Mutating a minibinder against a Roseobacteraceae DUF3887 protein

A phenylalanine sits among glutamines and glutamates in one helix of the target, a DUF3887 domain-containing protein from Roseobacteraceae. The sequence used may be a single domain of that protein.

Target: MLRPKIYALSVALSVALFAPQVGMAQTNDTSSDAESAETDEAATQPLTIERRTNQRTSFNEGLAQFNEFIMQGQLGEAIAFLRPDIELGQDEIATLDAQLTELYSDVFTGQDTVRSESLKGGFRQEMLAYWTDKGEYFYVYVLMHSQNDSRRVLHIEYNTEFHSVFSLF

Starting binder, 78 residues: SLLEQVIRALREAEEEGADRFRVRLPSERMSREEVRALAKEVAEEAEREGMPDQKVVAAIEREDEEGRPYVQFYLRRD

Structure prediction before any mutation:
Amino acid sequence: MLRPKIYALSVALSVALFAPQVGMAQTNDTSSDAESAETDEAATQPLTIERRTNQRTSFNEGLAQFNEFIMQGQLGEAIAFLRPDIELGQDEIATLDAQLTELYSDVFTGQDTVRSESLKGGFRQEMLAYWTDKGEYFYVYVLMHSQNDSRRVLHIEYNTEFHSVFSLF
Amino acid sequence: SLLEQVIRALREAEEEGADRFRVRLPSERMSREEVRALAKEVAEEAEREGMPDQKVVAAIEREDEEGRPYVQFYLRRD
């Protein structure tokens, strides 16, 4: 029985993003549903709903999506995507995202896999690296287990220091 | 409104057991901050309607093959 765990390594960066106040966006004065529904249907903005049924996503596709989140500074979404069992709330996700974007004011411009190990029993470890044009680095460790038809991410850990992540192998 | 349309899509996705959906934006891209704010509004409205506020796991803005922007939502599986 596996318990979800997040290792929030203290990156020793005290980012006080305690109040990103977007406070004004909370009010919606025109939220009458019946009239709004009528207007929305008449407005004809094309919204497309595309769904995928409960098909397995390959792990490589999952890592690619994780990398896309990180490259856009969306650390909280990246973690929530790979570990939905942790049930991060939107405020927790926003806090994680803010920490990353405060650390790296430039977008990441490069990404690669530093280390990939297949262990016995269907276990696999990945070390991912991301960098800015200014040479600032970010590293992620992912541990997963494949058995039969299931794949589970067991652990995600991240750090600005290479050896802090590399030593987890 | 965009929020109402996203909530309608979320209900439909939940009823069908889907784990993702996308909402095409009419003409302008959304910034990361705008996408995050939208996802927060969706979670709050979902909670008011009896869904878990963690039902939406992640959201991200992308472009399709024609360069049209959309927001992709990922949902927690049951």
């Amino acid at each position: 029985m596996l318990r979800p765990k997040i290792y929030a390594l203290s990156v020793a960066l005290s980012v006080a993003l305690f109040a990103p106040q977007v406070g004004m966006a909370q009010t919606n004065d025109t939220s009458s549903d019946a009239e709004s529904a009528e207007t929305d249907e008449a407005a004809t903005q094309p919204l497309t709903i595309e769904r995928r049924t409960n098909q397995r996503t390959s792990f490589n596709e999952g890592l690619a999506q994780f990398n896309e989140f990180i490259m856009q500074g969306q650390l909280g979404e990246a973690i929530a995507f790979l570990r939905p069992d942790i049930e991060l709330g939107q405020d927790e996700i926003a806090t994680l995202d803010a920490q990353l974007t405060e650390l790296y004011s430039d977008v990441f411009t490069g990404q690669d896999t530093v280390r990939s190990e297949s262990l016995k029993g269907g276990f696999r470890q990945e070390m991912l690296a991301y960098w800015t044009d200014k040479g600032e680095y970010f590293y992620v460790y992912v541990l997963m287990h494949s058995q039969n038809d299931s794949r589970r991410v067991l652990h995600i850990e991240y750090n600005t220091e290479f050896h802090s992540v590399f030593s987890l192998f | 409104s965009l929020l109402e349309q996203v909530i309608r899509a979320l209900r439909e996705a939940e009823e069908e057991g889907a784990d993702r959906f996308r909402v095409r934006l009419p003409s302008e891209r959304m910034s990361r901050e705008e996408v995050r704010a939208l996802a927060k509004e969706v979670a709050e409205e979902a909670e008011r309607e009896g869904m878990p506020d963690q039902k939406v796991v992640a959201a991200i803005e992308r472009e399709d093959e024609e360069g049209r922007p959309y927001v992709q939502f990922y949902l927690r599986r049951d």

That phenylalanine is Phe69, and its helical neighbours include Gln65, Glu68 and Gln72. All structures and binding outcomes below were computational predictions, and none was measured. The starting binder, which had no reliable pose on the target, was the first running best.

Step 1 made I60L in the binder's second strand and R76Q in a loop. Neither Ile60 nor Arg76 had a known partner on the target. The variant ranked worse and was dropped. It had no trustworthy pose either, so contacts could not explain the cost of reshaping one side chain and neutralizing the other.

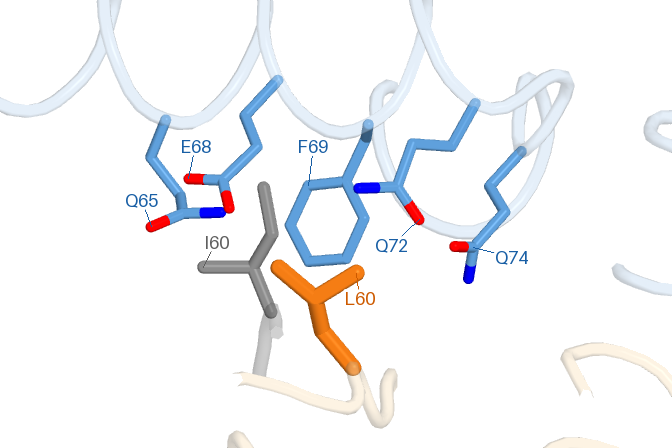
I60L near target Gln65, Glu68, Phe69, Gln72 and Gln74, with the old side chain gray, the new one orange and target residues blue. These views use one predicted model apiece and draw its polar contacts as dashes; some don't hold up in repeat predictions, and the text doesn't count them.

Step 2 paired R32N in the second helix with R62Y in the second strand, replacing arginines whose contacts were undefined. The pair was predicted to weaken binding. With two positive charges gone the binder still had no settled position, and the start was retained.

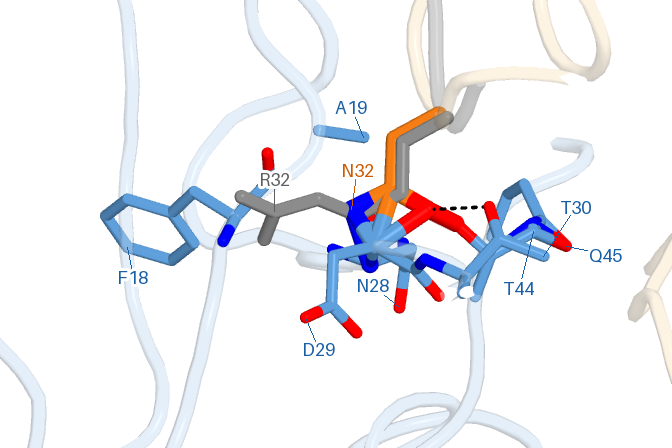
R32N, with the old binder overlaid on the new pose, near target Phe18, Ala19, Asn28, Asp29, Thr30, Thr44 and Gln45.

Step 3 changed two loop residues with no assignable contacts, through S1D at the amino terminus and K55T. Predicted binding was essentially unchanged. The added acid and the lost lysine left the pose uncertain, and neither mutation was kept.

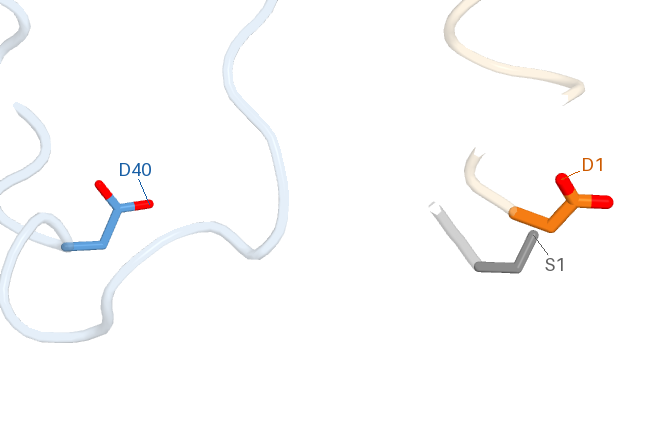
S1D beside target Asp40.

In step 4, R20L in the first strand came with Q54R in a loop. What Arg20 and Gln54 touched was unknown. This variant ranked about level with the start and was set aside. Moving a positive charge from strand to loop had produced no dependable interface.

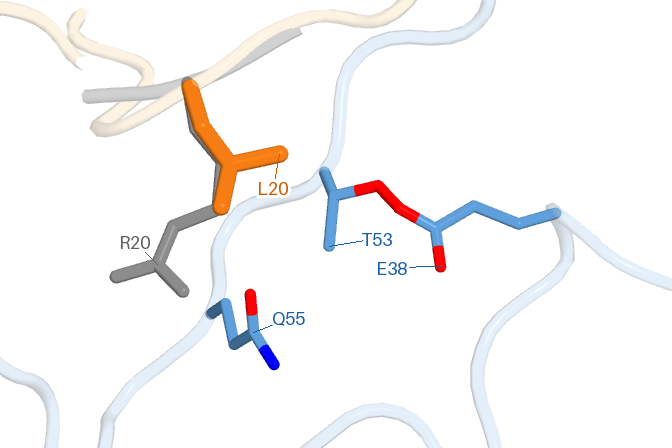
R20L near target Glu38, Thr53 and Gln55, with the old binder superposed on the new pose.

Step 5 removed two glutamates without established partners, by E4N in the first helix and E61G in the second strand. The modelled interface neither improved nor deteriorated appreciably. Shedding negative charge might suit an acid-rich target, but no clear pose emerged, and the start stayed in place.

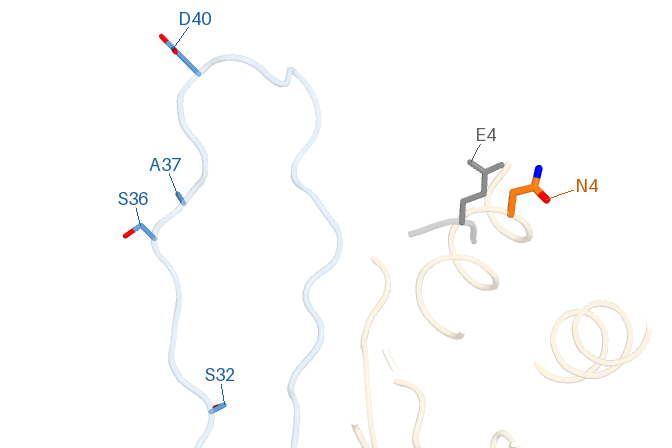
E4N near target Ser32, Ser36, Ala37 and Asp40.

Step 6 altered the first strand with F21N and V23L, where neither original residue had reliable contacts. The variant was predicted to impair binding and was discarded. Its placement remained unresolved. Losing an aromatic ring and a strand-favoring valine may have unsettled the binder's own sheet.

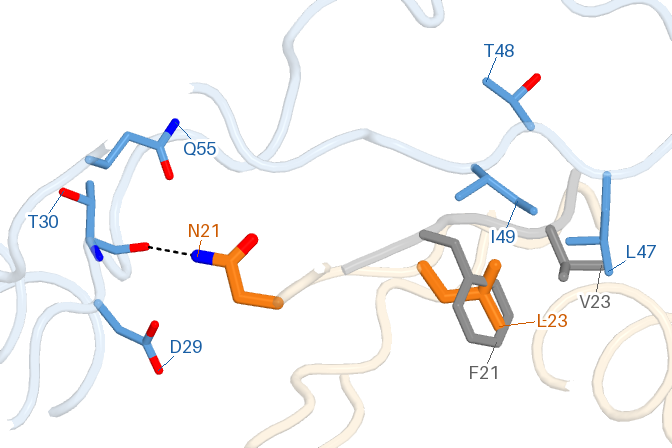
F21N and V23L, with the old binder overlaid on the new pose, near target Asp29, Thr30, Leu47, Thr48, Ile49 and Gln55.

Step 7 combined A18G in a loop with V57P in the second strand. No partners could be assigned to Ala18 or Val57. Predicted binding was reduced, and the pair was rejected. The pose stayed doubtful, though a backbone cost was plausible, since glycine adds flexibility and proline lacks the amide hydrogen that strands use to pair.

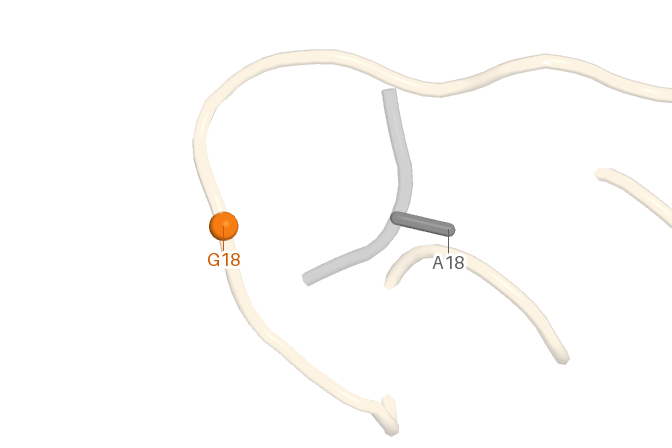
A18G, with the old binder overlaid on the new pose and no target residue near enough to draw.

Step 8 made S1P and V56A at loop positions whose contacts were likewise unknown. The ranking hardly moved. Pro1 made no lasting contact, while Ala56 just grazed target Ala80 and Leu88. So light a touch from a methyl group probably offered little, and the mutations were not carried forward.

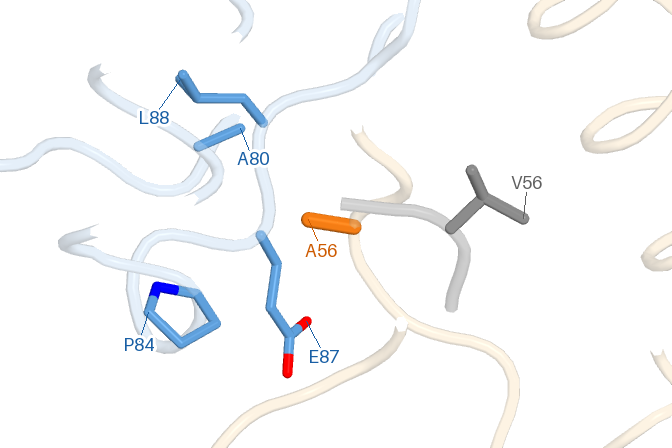
V56A near target Ala80, Pro84, Glu87 and Leu88, with the old binder superposed on the new pose.

Step 9 introduced E12Y in the first helix and A58K in the second strand, neither position having a defined partner. The modelled interface deteriorated, so the start remained the running best. Both new side chains were bulkier, but without a credible pose no clash could be identified.

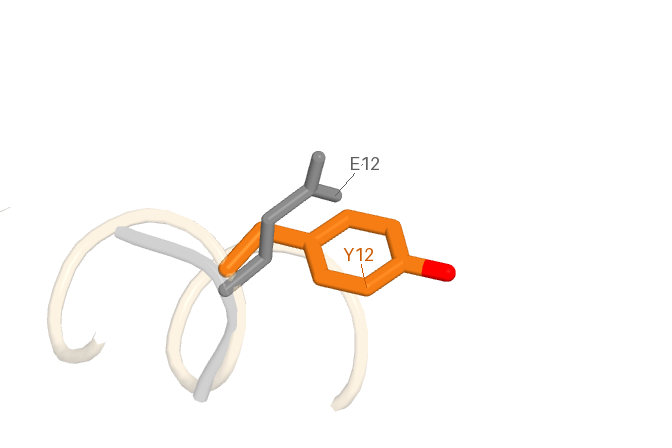
E12Y, with the old binder overlaid on the new pose and no target residue within drawing range.

Step 10 put Q5R in the first helix and R32E in the second, again replacing residues of unknown contacts. The result ranked below the start and was dropped. The binder was still not reliably placed, and the effects of the added arginine and the charge reversal could not be separated.

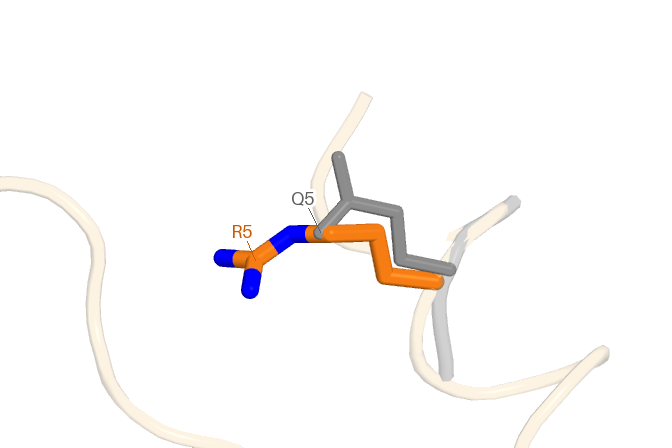
Q5R, with the old binder superposed on the new pose and no target residue close enough to show.

Step 11 replaced two polar loop residues through Q54I and R76V. Neither had an established contact. The pair was predicted to weaken binding and was not kept. No firm pose appeared, and the branched hydrocarbons may have been poorly suited to exposed loops.

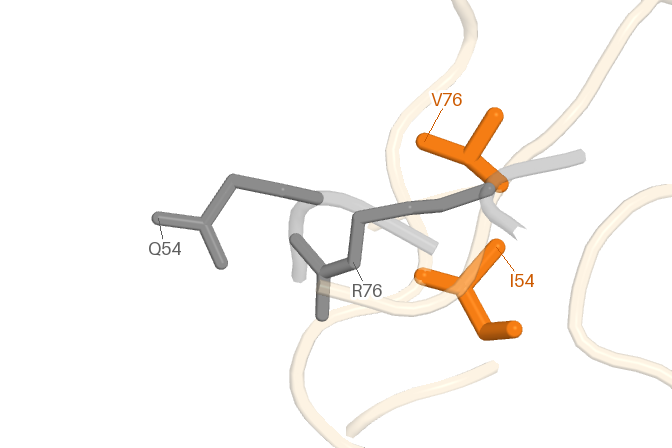
R76V and Q54I, with the old binder overlaid on the new pose and no target residue near enough to draw.

Step 12 returned to the loops with A18V and Q54N, where the original contacts were still undefined. Predicted binding fell, and the start was retained. With the placement uncertain, nothing showed whether the bulkier valine or the shorter amide was responsible.

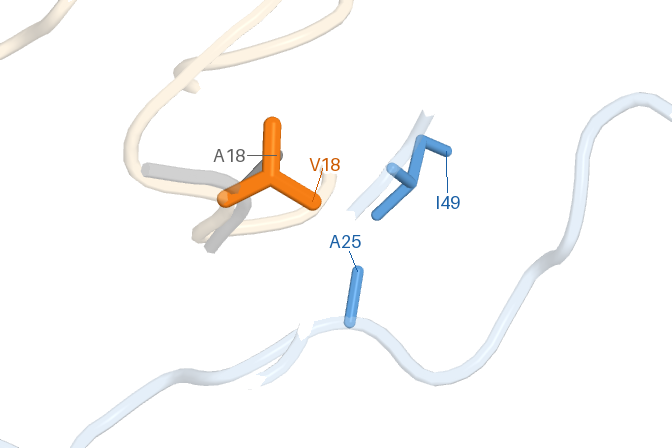
A18V near target Ala25 and Ile49, with the old binder superposed on the new pose.

In step 13, R20Y in the first strand accompanied K40V in the second helix. Neither basic residue had a known partner. The variant ranked worse and was discarded. It too lacked a dependable pose, although valine's low preference for helices offered one possible cause.

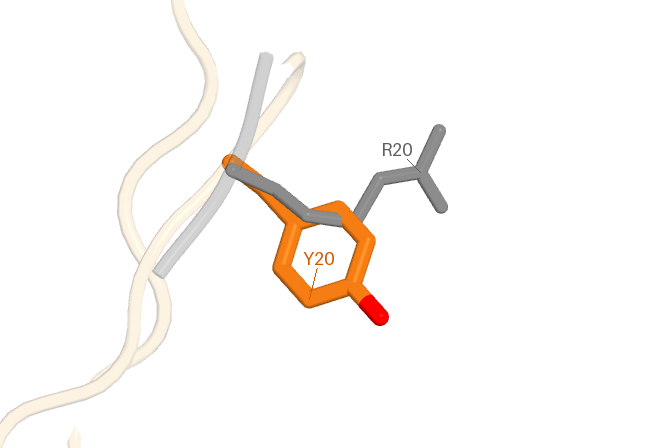
R20Y, with the old binder overlaid on the new pose and no target residue within drawing range.

Step 14 exchanged two arginines of the second helix for amides, by R32Q and R36N. Their contacts had not been resolved. The mutations were predicted to impair binding and were dropped. The pose remained uncertain, and any role for the lost attraction to target acids was conjecture.

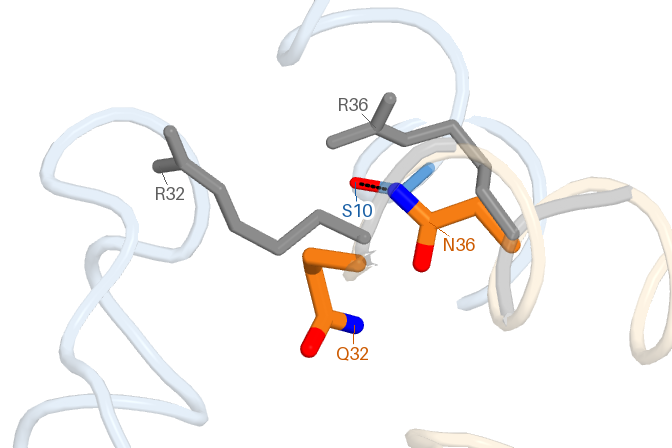
R32Q and R36N near target Ser10, with the old binder superposed on the new pose.

Step 15 paired R32P in the second helix with R62K in the second strand. Neither arginine had a known partner. Predicted binding was greatly improved, and the variant became the running best. The binder now had a defined pose, in which Pro32 rested against target Gln74, and Lys62 formed a hydrogen bond to Gln65 and a salt bridge with Glu68.

Proline fits well at the start of a helix and may have supplied a compact, rigid packing surface. Lysine kept a positive charge for the target's glutamate, with a smaller tip than arginine. That reading agreed with the earlier Asn, Glu and Gln at position 32 and Tyr at 62, but every one had come with a second mutation, and here too neither change could take the credit alone.

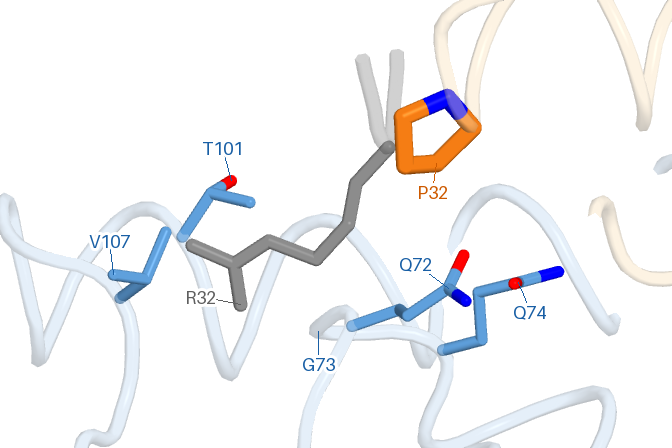
R32P near target Gln72, Gly73, Gln74, Thr101 and Val107.

Step 16 added E61S in the second strand and R77H in the terminal loop to this new running best. Glu61 had made a backbone hydrogen bond to target Gln72, and Arg77 had made no persistent contact. The modelled interface improved, and both mutations were carried forward.

Ser61 kept the backbone bond, which needs no particular side chain, and His77 stayed free of steady contacts. The pose shifted, bringing binder Glu16 against target Arg51 and binder Val23 against Leu47, while binder Arg20 came close to the like-charged Arg52. The gain probably arose from the added packing along this target loop, though which mutation caused the shift was unclear.

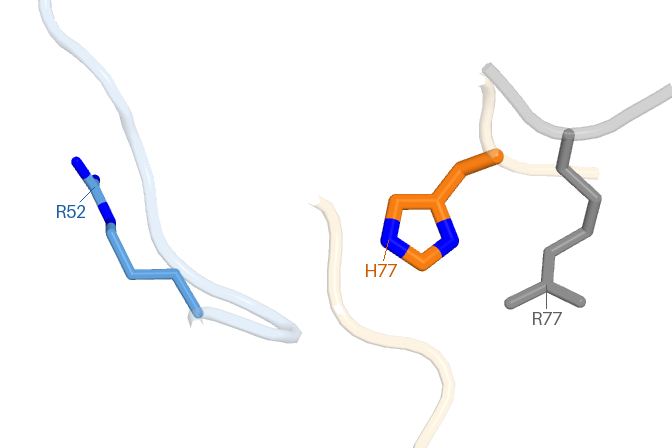
R77H near target Arg52, with the old binder overlaid on the new pose.

Step 17 tried A43Q in the second helix with H77Q. Ala43 had only brushed target Gln90, and His77 had no regular partner. Predicted binding was about the same, so the running best stood. Neither glutamine held a contact. In a shifted pose, binder Arg36 packed against target Ile93, while binder Arg20 left Arg52, giving up both the packing and the repulsion. These changes may have roughly cancelled.

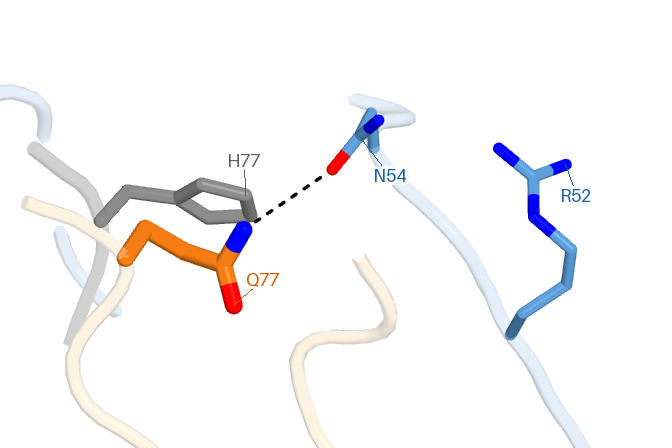
H77Q near target Arg52 and Asn54.

Step 18 made E65D and E66R in the loop after the binder's second strand, where neither glutamate had steadily touched the target. The variant ranked worse than the running best and was rejected. Asp65 and Arg66 also stayed out of regular contact, but the pose moved: binder Arg76 gained packing against target Pro84, and binder Gln54 lost its packing against Glu87. The effect was presumably indirect, and the contacts did not fully explain it.

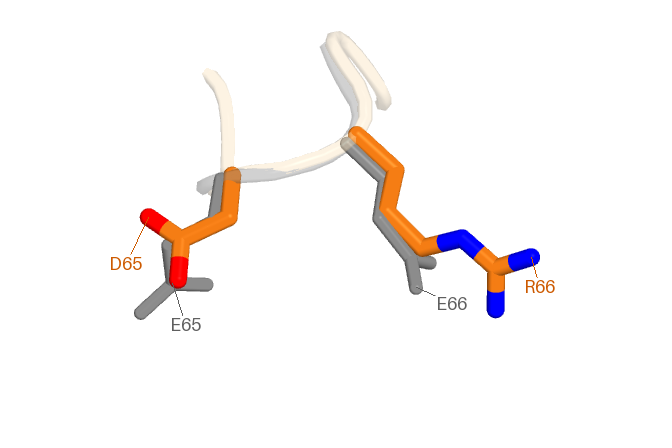
E65D and E66R, with the old binder superposed on the new pose and no target residue close enough to show.

The best design overall came from step 16 and carried R32P, E61S, R62K and R77H. It ranked far better than the start, and its interface was predicted with confidence.

Final binder: SLLEQVIRALREAEEEGADRFRVRLPSERMSPEEVRALAKEVAEEAEREGMPDQKVVAAISKEDEEGRPYVQFYLRHD

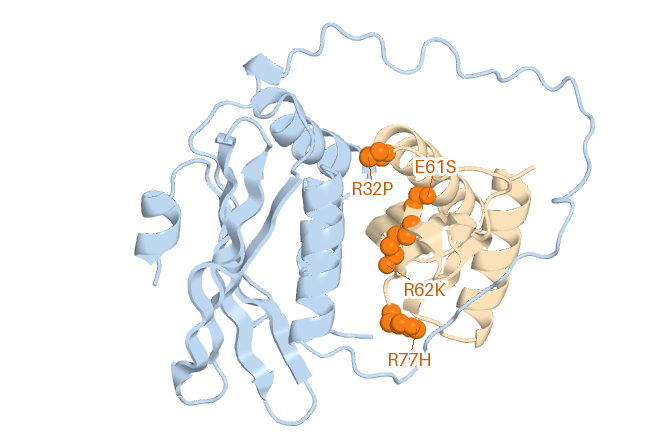
The whole final complex, with the target pale blue, the binder pale orange and the side chains that differ from the start as orange spheres.

On this target the predictions favored a strand laid along the Phe69 region, with small or hydrophobic side chains facing it. Binder Ala58, Ile60 and the aromatic Tyr74 packed against Phe69, with Tyr74 also reaching Phe81 and hydrogen bonding to Gln65. Val57 covered Ala80 and Pro84, and the backbones of Val56, Ala59 and Ser61 bonded to Gln90, Gln74 and Gln72 respectively. A compact proline at binder position 32 fitted against Gln72 and Gln74.

Around that centre, the model favored positive side chains opposite the target's acids: binder Lys62 with Glu68, Arg76 with Glu87, Lys40 with Asp91, Arg36 with Asp97 and Arg22 with Glu50. The target loop from Leu47 to Arg52 called for mixed chemistry. Binder Val23 and Gln5 packed against Leu47, and Phe21, Ala9 and Glu12 against Ile49, while the acidic Glu16 paired with Arg51 and the backbone of Asp19 bonded to that of Arg52.

The predictions argued against pairs of mutations that stripped the positive charge from binder position 36, 40, 62 or 76, removed the ring at position 21, or put proline at 57 or a long charged side chain at 58. Those warnings were tentative, because the variants were compared before the binder had a reliable pose. Once it had one, even changes to the non-contacting loop at binder positions 65 and 66 were predicted to weaken binding, so the model favored leaving those glutamates in place.